The starting design is a 72-residue helical minibinder that rests its first and third helices against a four helix bundle protein from Candidatus Falkowbacteria. All structures and outcomes here are computed, not measured.

Target: MREERQQVNKKFMEQKEEKGHEKMIVWKSIEELDEIVREIPRKIPNHKHKMIDQLESSNDSTAANFVEGYYSGSLGEYIKFLKYSRRSCAEVFVRGRRVFNYGYIDKELFDRFEDRCIKTGYLIDQTRKSLEEKQARER

Starting design: SRRRRRIIFNVYSLIFKALPKLRKIKKIGDEEEREREKRELIEELLEEAAKLGSEAKAEKKLKKFVAFILRS

Modelled complex:
């Protein structure tokens, strides 16, 4: 009741601060997109190497650029990496749409993929915009 | 290949999960304790990364992050 309540309050505030960062929400969306993307290459004929590699590479770049920005150490670098991450996310959509247009994945899978691409792109953009507003306040 | 891509992605997942831990370590006032905690975090990362398998790009990125921890 006494010290336990204070420890619970401290842990709650630390968890709230960490869980309140938009970066955690964005990362979870990137993970969910990755889970959907992992289903797609299994349905592409193995000889379509470029189609597989381009889809997987753009998905990897979305995650990599987001993480690299997060620990970049400067606001300007963070914003730059978020722009790279957003561009990669747009490429994921283009590549997955091509796979669908070739008939390799059904509409159910493509709809889940499309929905997560749009949501992930939106979340990356909102994070970038928030940081750009912070940058403008700091000059 | 898909396996190499999996290793790279999972290494980035490990890095992202380590960042909150590093933030807490940086708040430790005692220098000796802080440096010990940094080394323990690095060891945990390397152990977990070893379970993922070997991939040159992933290893390069992990080494860059380890250097980042040490200079933090």
């Amino acid at each position: 009741m006494r010290e336990e309540r204070q420890q619970v309050n401290k842990k709650f505030m630390e968890q709230k601060e960490e869980k309140g960062h938009e970066k955690m929400i964005v990362w979870k969306s990137i993970e969910e997109l990755d889970e959907i993307v992992r289903e797609i290459p299994r349905k592409i004929p193995n000889h379509k190497h470029k189609m597989i590699d381009q889809l997987e590479s753009s998905n990897d770049s979305t995650a990599a650029n987001f993480v690299e920005g997060y620990y970049s150490g400067s606001l300007g670098e963070y914003i730059k990496f978020l722009k790279y991450s957003r561009r990669s996310c747009a490429e994921v959509f283009v590549r997955g749409r091509r796979v669908f247009n070739y008939g390799y994945i059904d509409k159910e899978l493509f709809d889940r993929f499309e929905d997560r691409c749009i949501k992930t792109g939106y979340l990356i953009d909102q994070t970038r915009k928030s940081l750009e507003e912070k940058q403008a306040r700091e000059r | 290949s898909r396996r190499r891509r999996r290793i790279i992605f999972n290494v980035y997942s490990l890095i992202f999960k380590a960042l909150p831990k590093l933030r807490k370590i940086k708040k430790i006032g005692d220098e000796e304790e802080r440096e010990r905690e940094k080394r323990e975090l690095i060891e945990e990362l390397l152990e977990e990364a070893a379970k993922l398998g070997s991939e040159a790009k992933a290893e390069k990125k992990l080494k860059k992050f380890v250097a980042f921890i040490l200079r933090s």

Along the binder's first helix, Phe9, Tyr12, Ile15, Phe16 and Leu19 cover a largely nonpolar strip that includes target Trp27, Ile30, Ala63, Val67 and Tyr70. From its third helix, Phe65 and Phe68 lean on target Tyr71, while Lys61 and Lys64 form salt bridges with target Glu68. Each new design is made from the best design so far and compared with it.

What happens on changing binder proline 20 to methionine? The calculation favors it, and the replacement is kept. Proline has no steady hold on the target, whereas methionine reaches target Met24 and Tyr70. The added nonpolar contact probably helps, as may removing a proline from a helix.

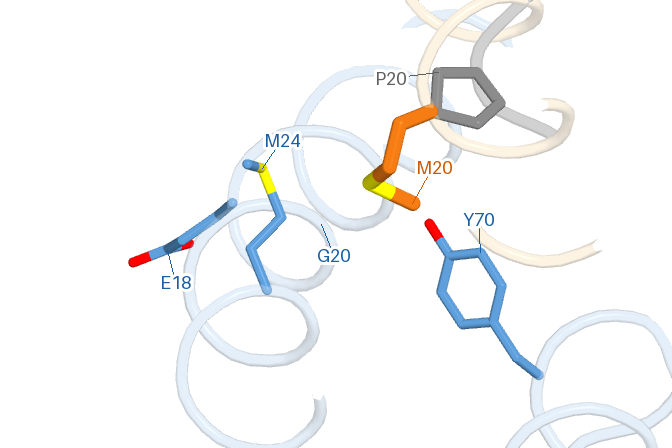
Proline 20 to methionine, with the old side chain gray, the new one orange, and target residues including Met24 and Tyr70 blue. Dashes in these pictures mark polar contacts in a single prediction; the text counts only contacts that most of the models share.

What about phenylalanine 16 to tyrosine, methionine 20 to phenylalanine and phenylalanine 68 to tyrosine? Together they bring a large predicted loss. Binder Tyr16 keeps its neighbors and adds a hydrogen bond to the backbone of target Lys23, and binder Tyr68 stays on target Tyr71, but position 20 loses target Tyr70. The bulkier groups may fit poorly, though no single replacement can be blamed.

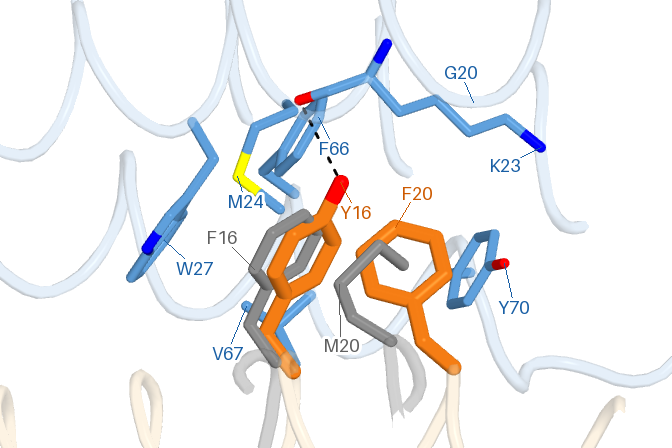
Phenylalanine 16 to tyrosine and methionine 20 to phenylalanine, near target Lys23, Met24 and Tyr70.

How does phenylalanine 9 to asparagine fare? It is strongly disfavored by the calculation. The ring lies against target Trp27, Ile30, Asp34 and Ala63, and with asparagine the binder cannot be placed reliably. A small polar amide probably cannot stand in for that broad nonpolar surface.

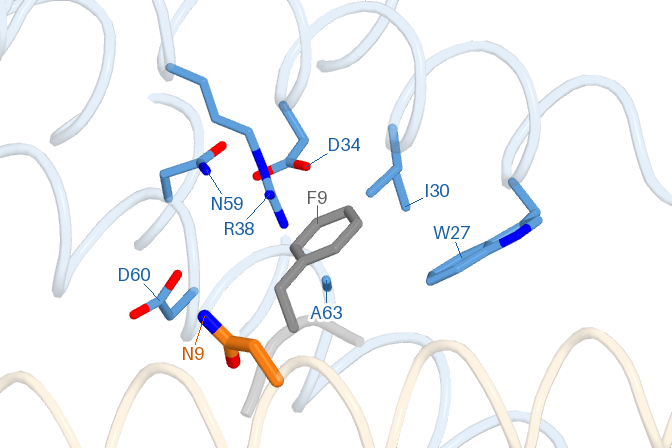
Phenylalanine 9 to asparagine, near target Trp27, Ile30, Asp34 and Ala63.

What follows from changing serine 13, methionine 20 and phenylalanine 65 each to leucine? The predicted loss is large. Beforehand, the serine grazes target Trp27 and Glu31, the methionine meets target Met24 and Tyr70, and the ring meets target Tyr71. No dependable arrangement emerges afterward, so the cause cannot be traced.

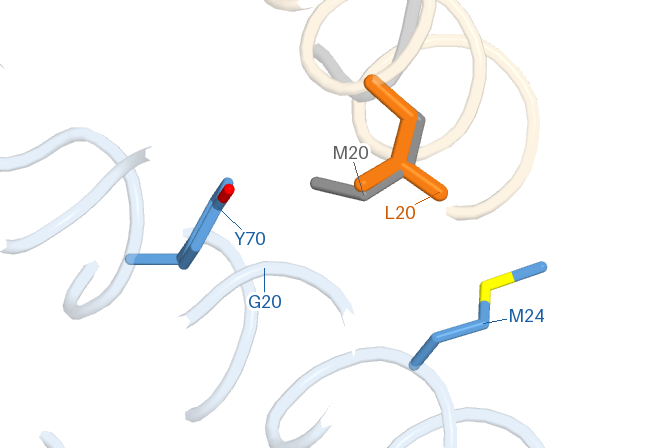
Methionine 20 to leucine, near target Met24 and Tyr70.

Does lysine 27 to methionine make a difference? The prediction is essentially unchanged, so lysine stays. A glancing contact with target Glu17 gives way to packing against target Met13 and Lys16, while binder Arg6 loses its salt bridge to target Asp34. These effects may cancel.

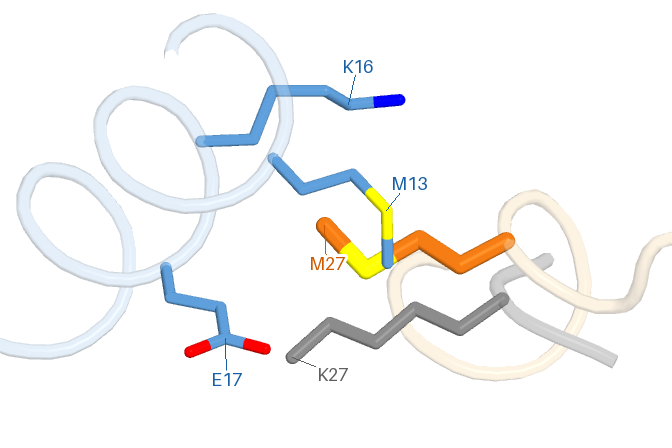
Lysine 27 to methionine, near target Met13, Lys16 and Glu17.

And arginine 23 to alanine? The calculation is indifferent, and arginine is retained. Its hydrogen bond to the backbone of target Lys16 disappears, while binder Phe16 picks up target Tyr70. That bond seems either minor or easily compensated.

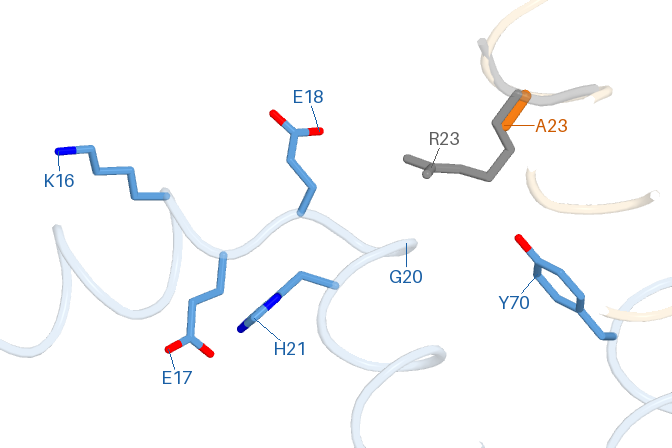
Arginine 23 to alanine, near target Lys16 and Tyr70.

What comes of arginine 6 to glutamate, phenylalanine 9 to arginine and leucine 19 to isoleucine? The calculation strongly disfavors this design. Binder Glu6 pairs with target Arg38, and binder Ile19 keeps target Tyr70 and Tyr71. Binder Arg9 bridges to target Asp34 and Asp60, but sits near the like charge of target Arg38 and abandons target Trp27, Ile30 and Ala63. New salt bridges apparently do not repay the lost packing.

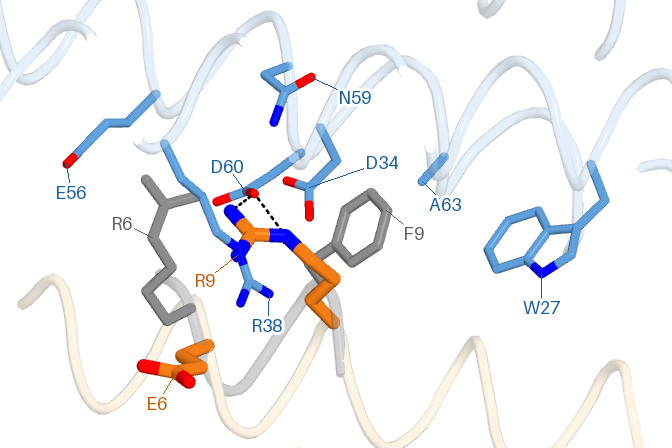
Phenylalanine 9 to arginine and arginine 6 to glutamate, near target Asp34, Arg38 and Asp60.

How do arginine 5 to tyrosine, isoleucine 8 to valine and phenylalanine 9 to threonine work out? They give a predicted loss. Position 5 gives up a salt bridge to target Asp53, while binder Val8 settles against target Asp60. The threonine hydrogen bonds to that aspartate but misses target Trp27, Ile30 and Ala63. The absent ring is again a plausible cause, though not isolated here.

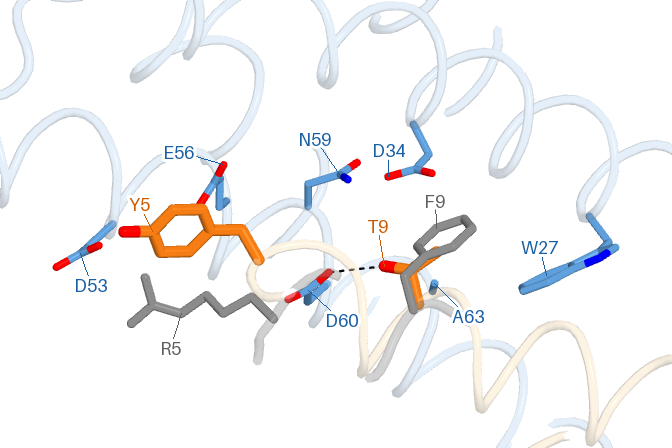
Phenylalanine 9 to threonine and arginine 5 to tyrosine, near target Asp53, Glu56 and Asp60.

What of tyrosine 12 to phenylalanine, arginine 23 to histidine and lysine 26 to tryptophan? This combination is disfavored by the calculation. Without its hydroxyl, position 12 loses a hydrogen bond and packing with target Glu68. The histidine bonds to target Tyr70 instead of target Lys16, and the tryptophan finds no lasting partner. Their separate effects are unknown.

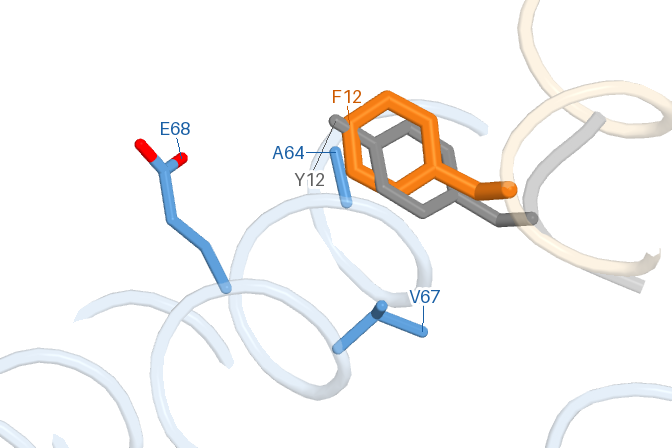
Tyrosine 12 to phenylalanine, near target Ala64, Val67 and Glu68.

How does lysine 26 to methionine compare? It yields a predicted gain and is carried forward. Where lysine makes no consistent contact, methionine lies against target Met13, and binder Arg5 also gains a salt bridge to target Asp60. A flexible nonpolar side chain may usefully extend the interface here.

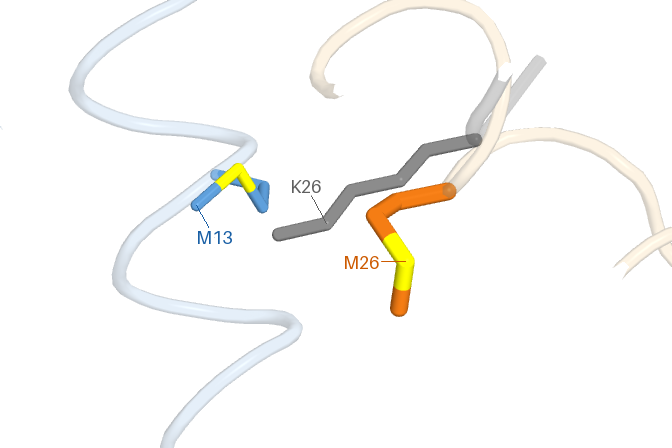
Lysine 26 to methionine, near target Met13.

What results from isoleucine 8 to leucine, leucine 19 to alanine and phenylalanine 68 to histidine? The calculation favors the trio, making this the best design so far. Binder Leu8 brushes target Asp60, and binder Ala19 keeps target Tyr70 but releases Tyr71. The histidine leaves target Phe12 but stays on target Tyr71, adding a hydrogen bond to its backbone. Binder Arg23 now lies on target Tyr70 and bonds to its backbone, perhaps using room left by the alanine. The credit belongs to the set.

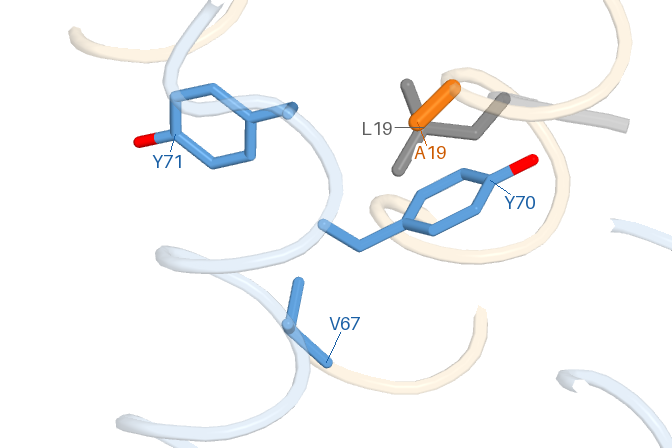
Leucine 19 to alanine, near target Val67, Tyr70 and Tyr71.

What does phenylalanine 65 to methionine do? The result is a predicted loss. Both side chains touch target Tyr71, and binder Arg23 even gains a hydrogen bond to target Tyr70. A flat, rigid ring probably suits the tyrosine better than a flexible chain does.

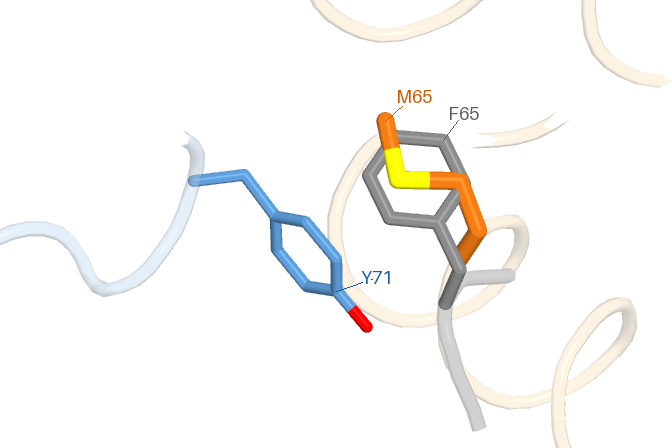
Phenylalanine 65 to methionine, near target Tyr71.

And isoleucine 15 to valine? The calculation disfavors it. Target Val67 and Tyr71 remain in contact, and binder Arg23 again adds a bond to target Tyr70, so the partners alone do not explain the loss. Valine, one carbon smaller, may fill the space less snugly.

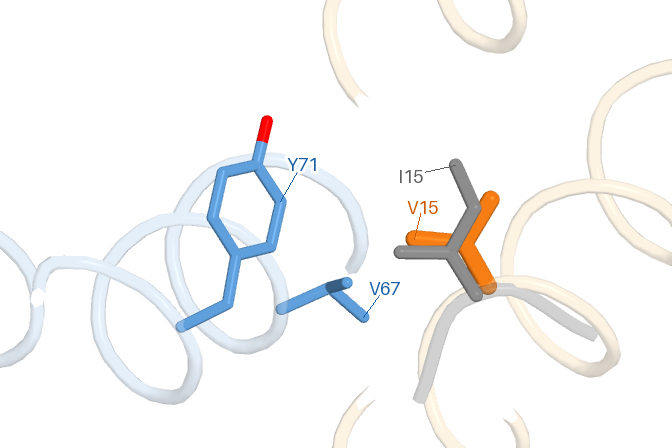
Isoleucine 15 to valine, near target Val67 and Tyr71.

Where do phenylalanine 16 to methionine, arginine 23 to leucine and phenylalanine 65 to tryptophan lead? They lead to a large predicted loss. Position 16 keeps target Trp27 and Val67 but loses target Lys23, Met24, Phe66 and Tyr70. Binder positions 20 and 23 also let go of target Tyr70, while the tryptophan stays on target Tyr71. Thinner central packing is a likely cause, though the replacements cannot be separated.

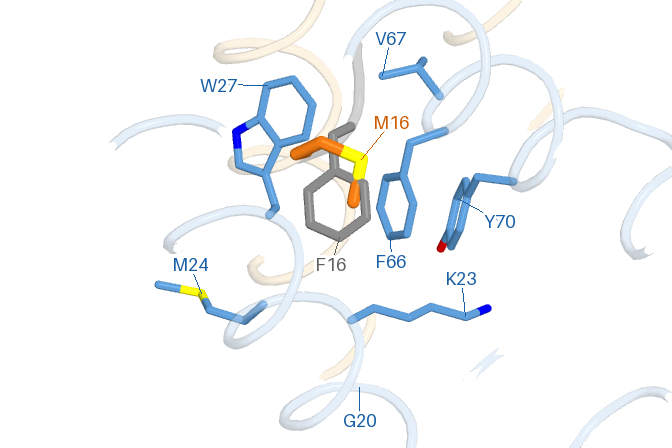
Phenylalanine 16 to methionine, near target Met24, Trp27, Phe66 and Val67.

What is the effect of lysine 24 to methionine? There is no clear predicted gain or loss, and it is not kept. The methionine reaches target Met13 and Lys16 where lysine has no regular partner, so an added contact need not improve a design.

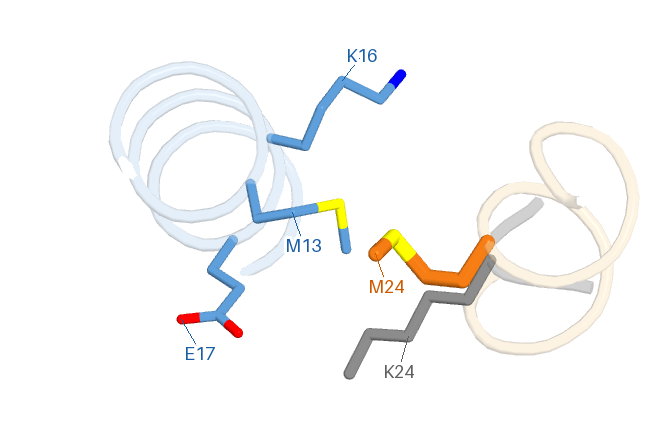
Lysine 24 to methionine, near target Met13 and Lys16.

How about tyrosine 12 to leucine, aspartate 30 to serine and lysine 60 to arginine? This design is favored by the calculation, and all three are kept. Position 12 shifts from target Ala64 and Val67 to Ala63 and Ala64, small nonpolar residues that may suit leucine. Binder Arg5 and Leu8 close onto target Asp60. Binder positions 30, in a loop, and 60 have no stable target contact before or after, but could contribute indirectly.

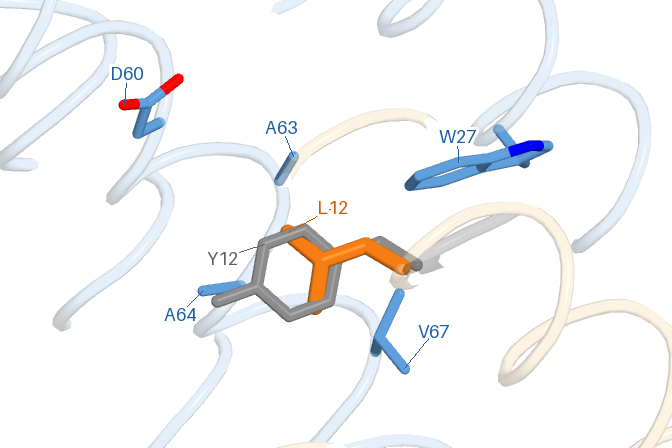
Tyrosine 12 to leucine, near target Ala63, Ala64 and Val67.

What happens with lysine 63 to glutamine? A large predicted loss follows. The lysine, on the binder's third helix, has no persistent target contact, yet the new design cannot be positioned with confidence. The contacts do not explain this.

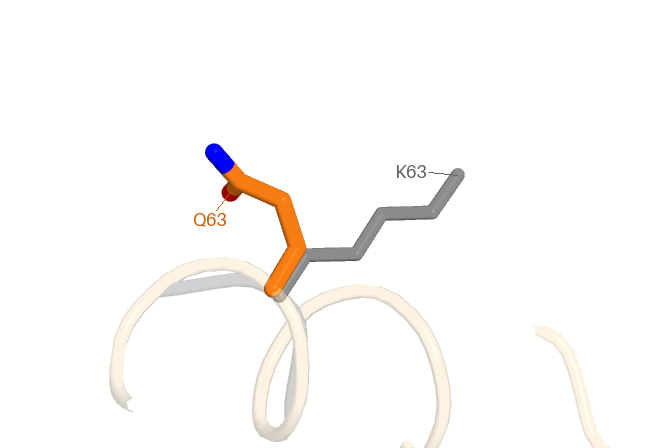
Lysine 63 to glutamine, overlaid on the earlier design's pose.

How does serine 13 to lysine turn out? It comes out about level in the calculation, so serine stays. Lysine preserves the contact with target Trp27 and adds a salt bridge to target Glu31. The cost of ordering a long side chain and displacing water may offset that attraction.

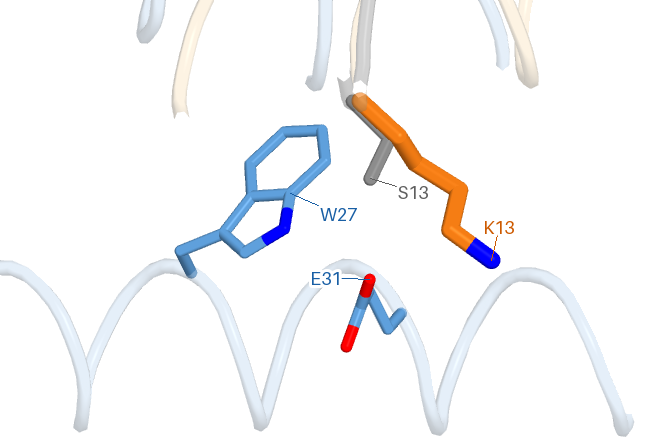
Serine 13 to lysine, near target Trp27 and Glu31.

The best design overall shows a large predicted gain over the start and has a confidently modelled interface. Its new residues are Leu8, Leu12, Ala19, Met20, Met26, Ser30, Arg60 and His68.

Final design: SRRRRRILFNVLSLIFKAAMKLRKIMKIGSEEEREREKRELIEELLEEAAKLGSEAKAERKLKKFVAHILRS

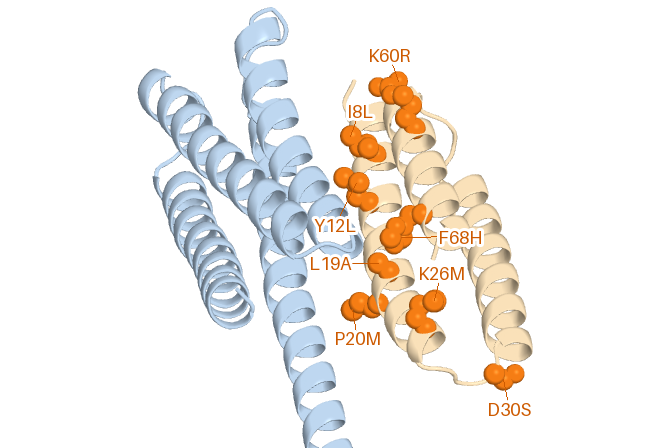
The final complex, with the target pale blue, the binder pale orange and side chains that differ from the start as orange spheres.

For this target, the predictions favor a nonpolar face on the binder's first helix, with Phe9 against target Trp27, Ile30 and Ala63, and Phe16 among target Met24, Trp27, Phe66 and Tyr70. Around these rings they prefer isoleucine at 15 and methionine at 20 and 26, although the contact from 26 does not persist in the final model. Leucine at 8 and 12 and alanine at 19 are supported only in combinations.

On the third helix, the favored pattern sets Phe65 and, as part of a combination, His68 against target Tyr71. Positive side chains line the acidic edges, with binder Arg5 at target Glu56 and Asp60, and binder Lys61 and Lys64 at target Glu68. The predictions argue against polar or charged residues at binder position 9, valine at 15, methionine at 65 and glutamine at 63, and they suggest caution in altering Phe16 or trading nonpolar packing for extra salt bridges.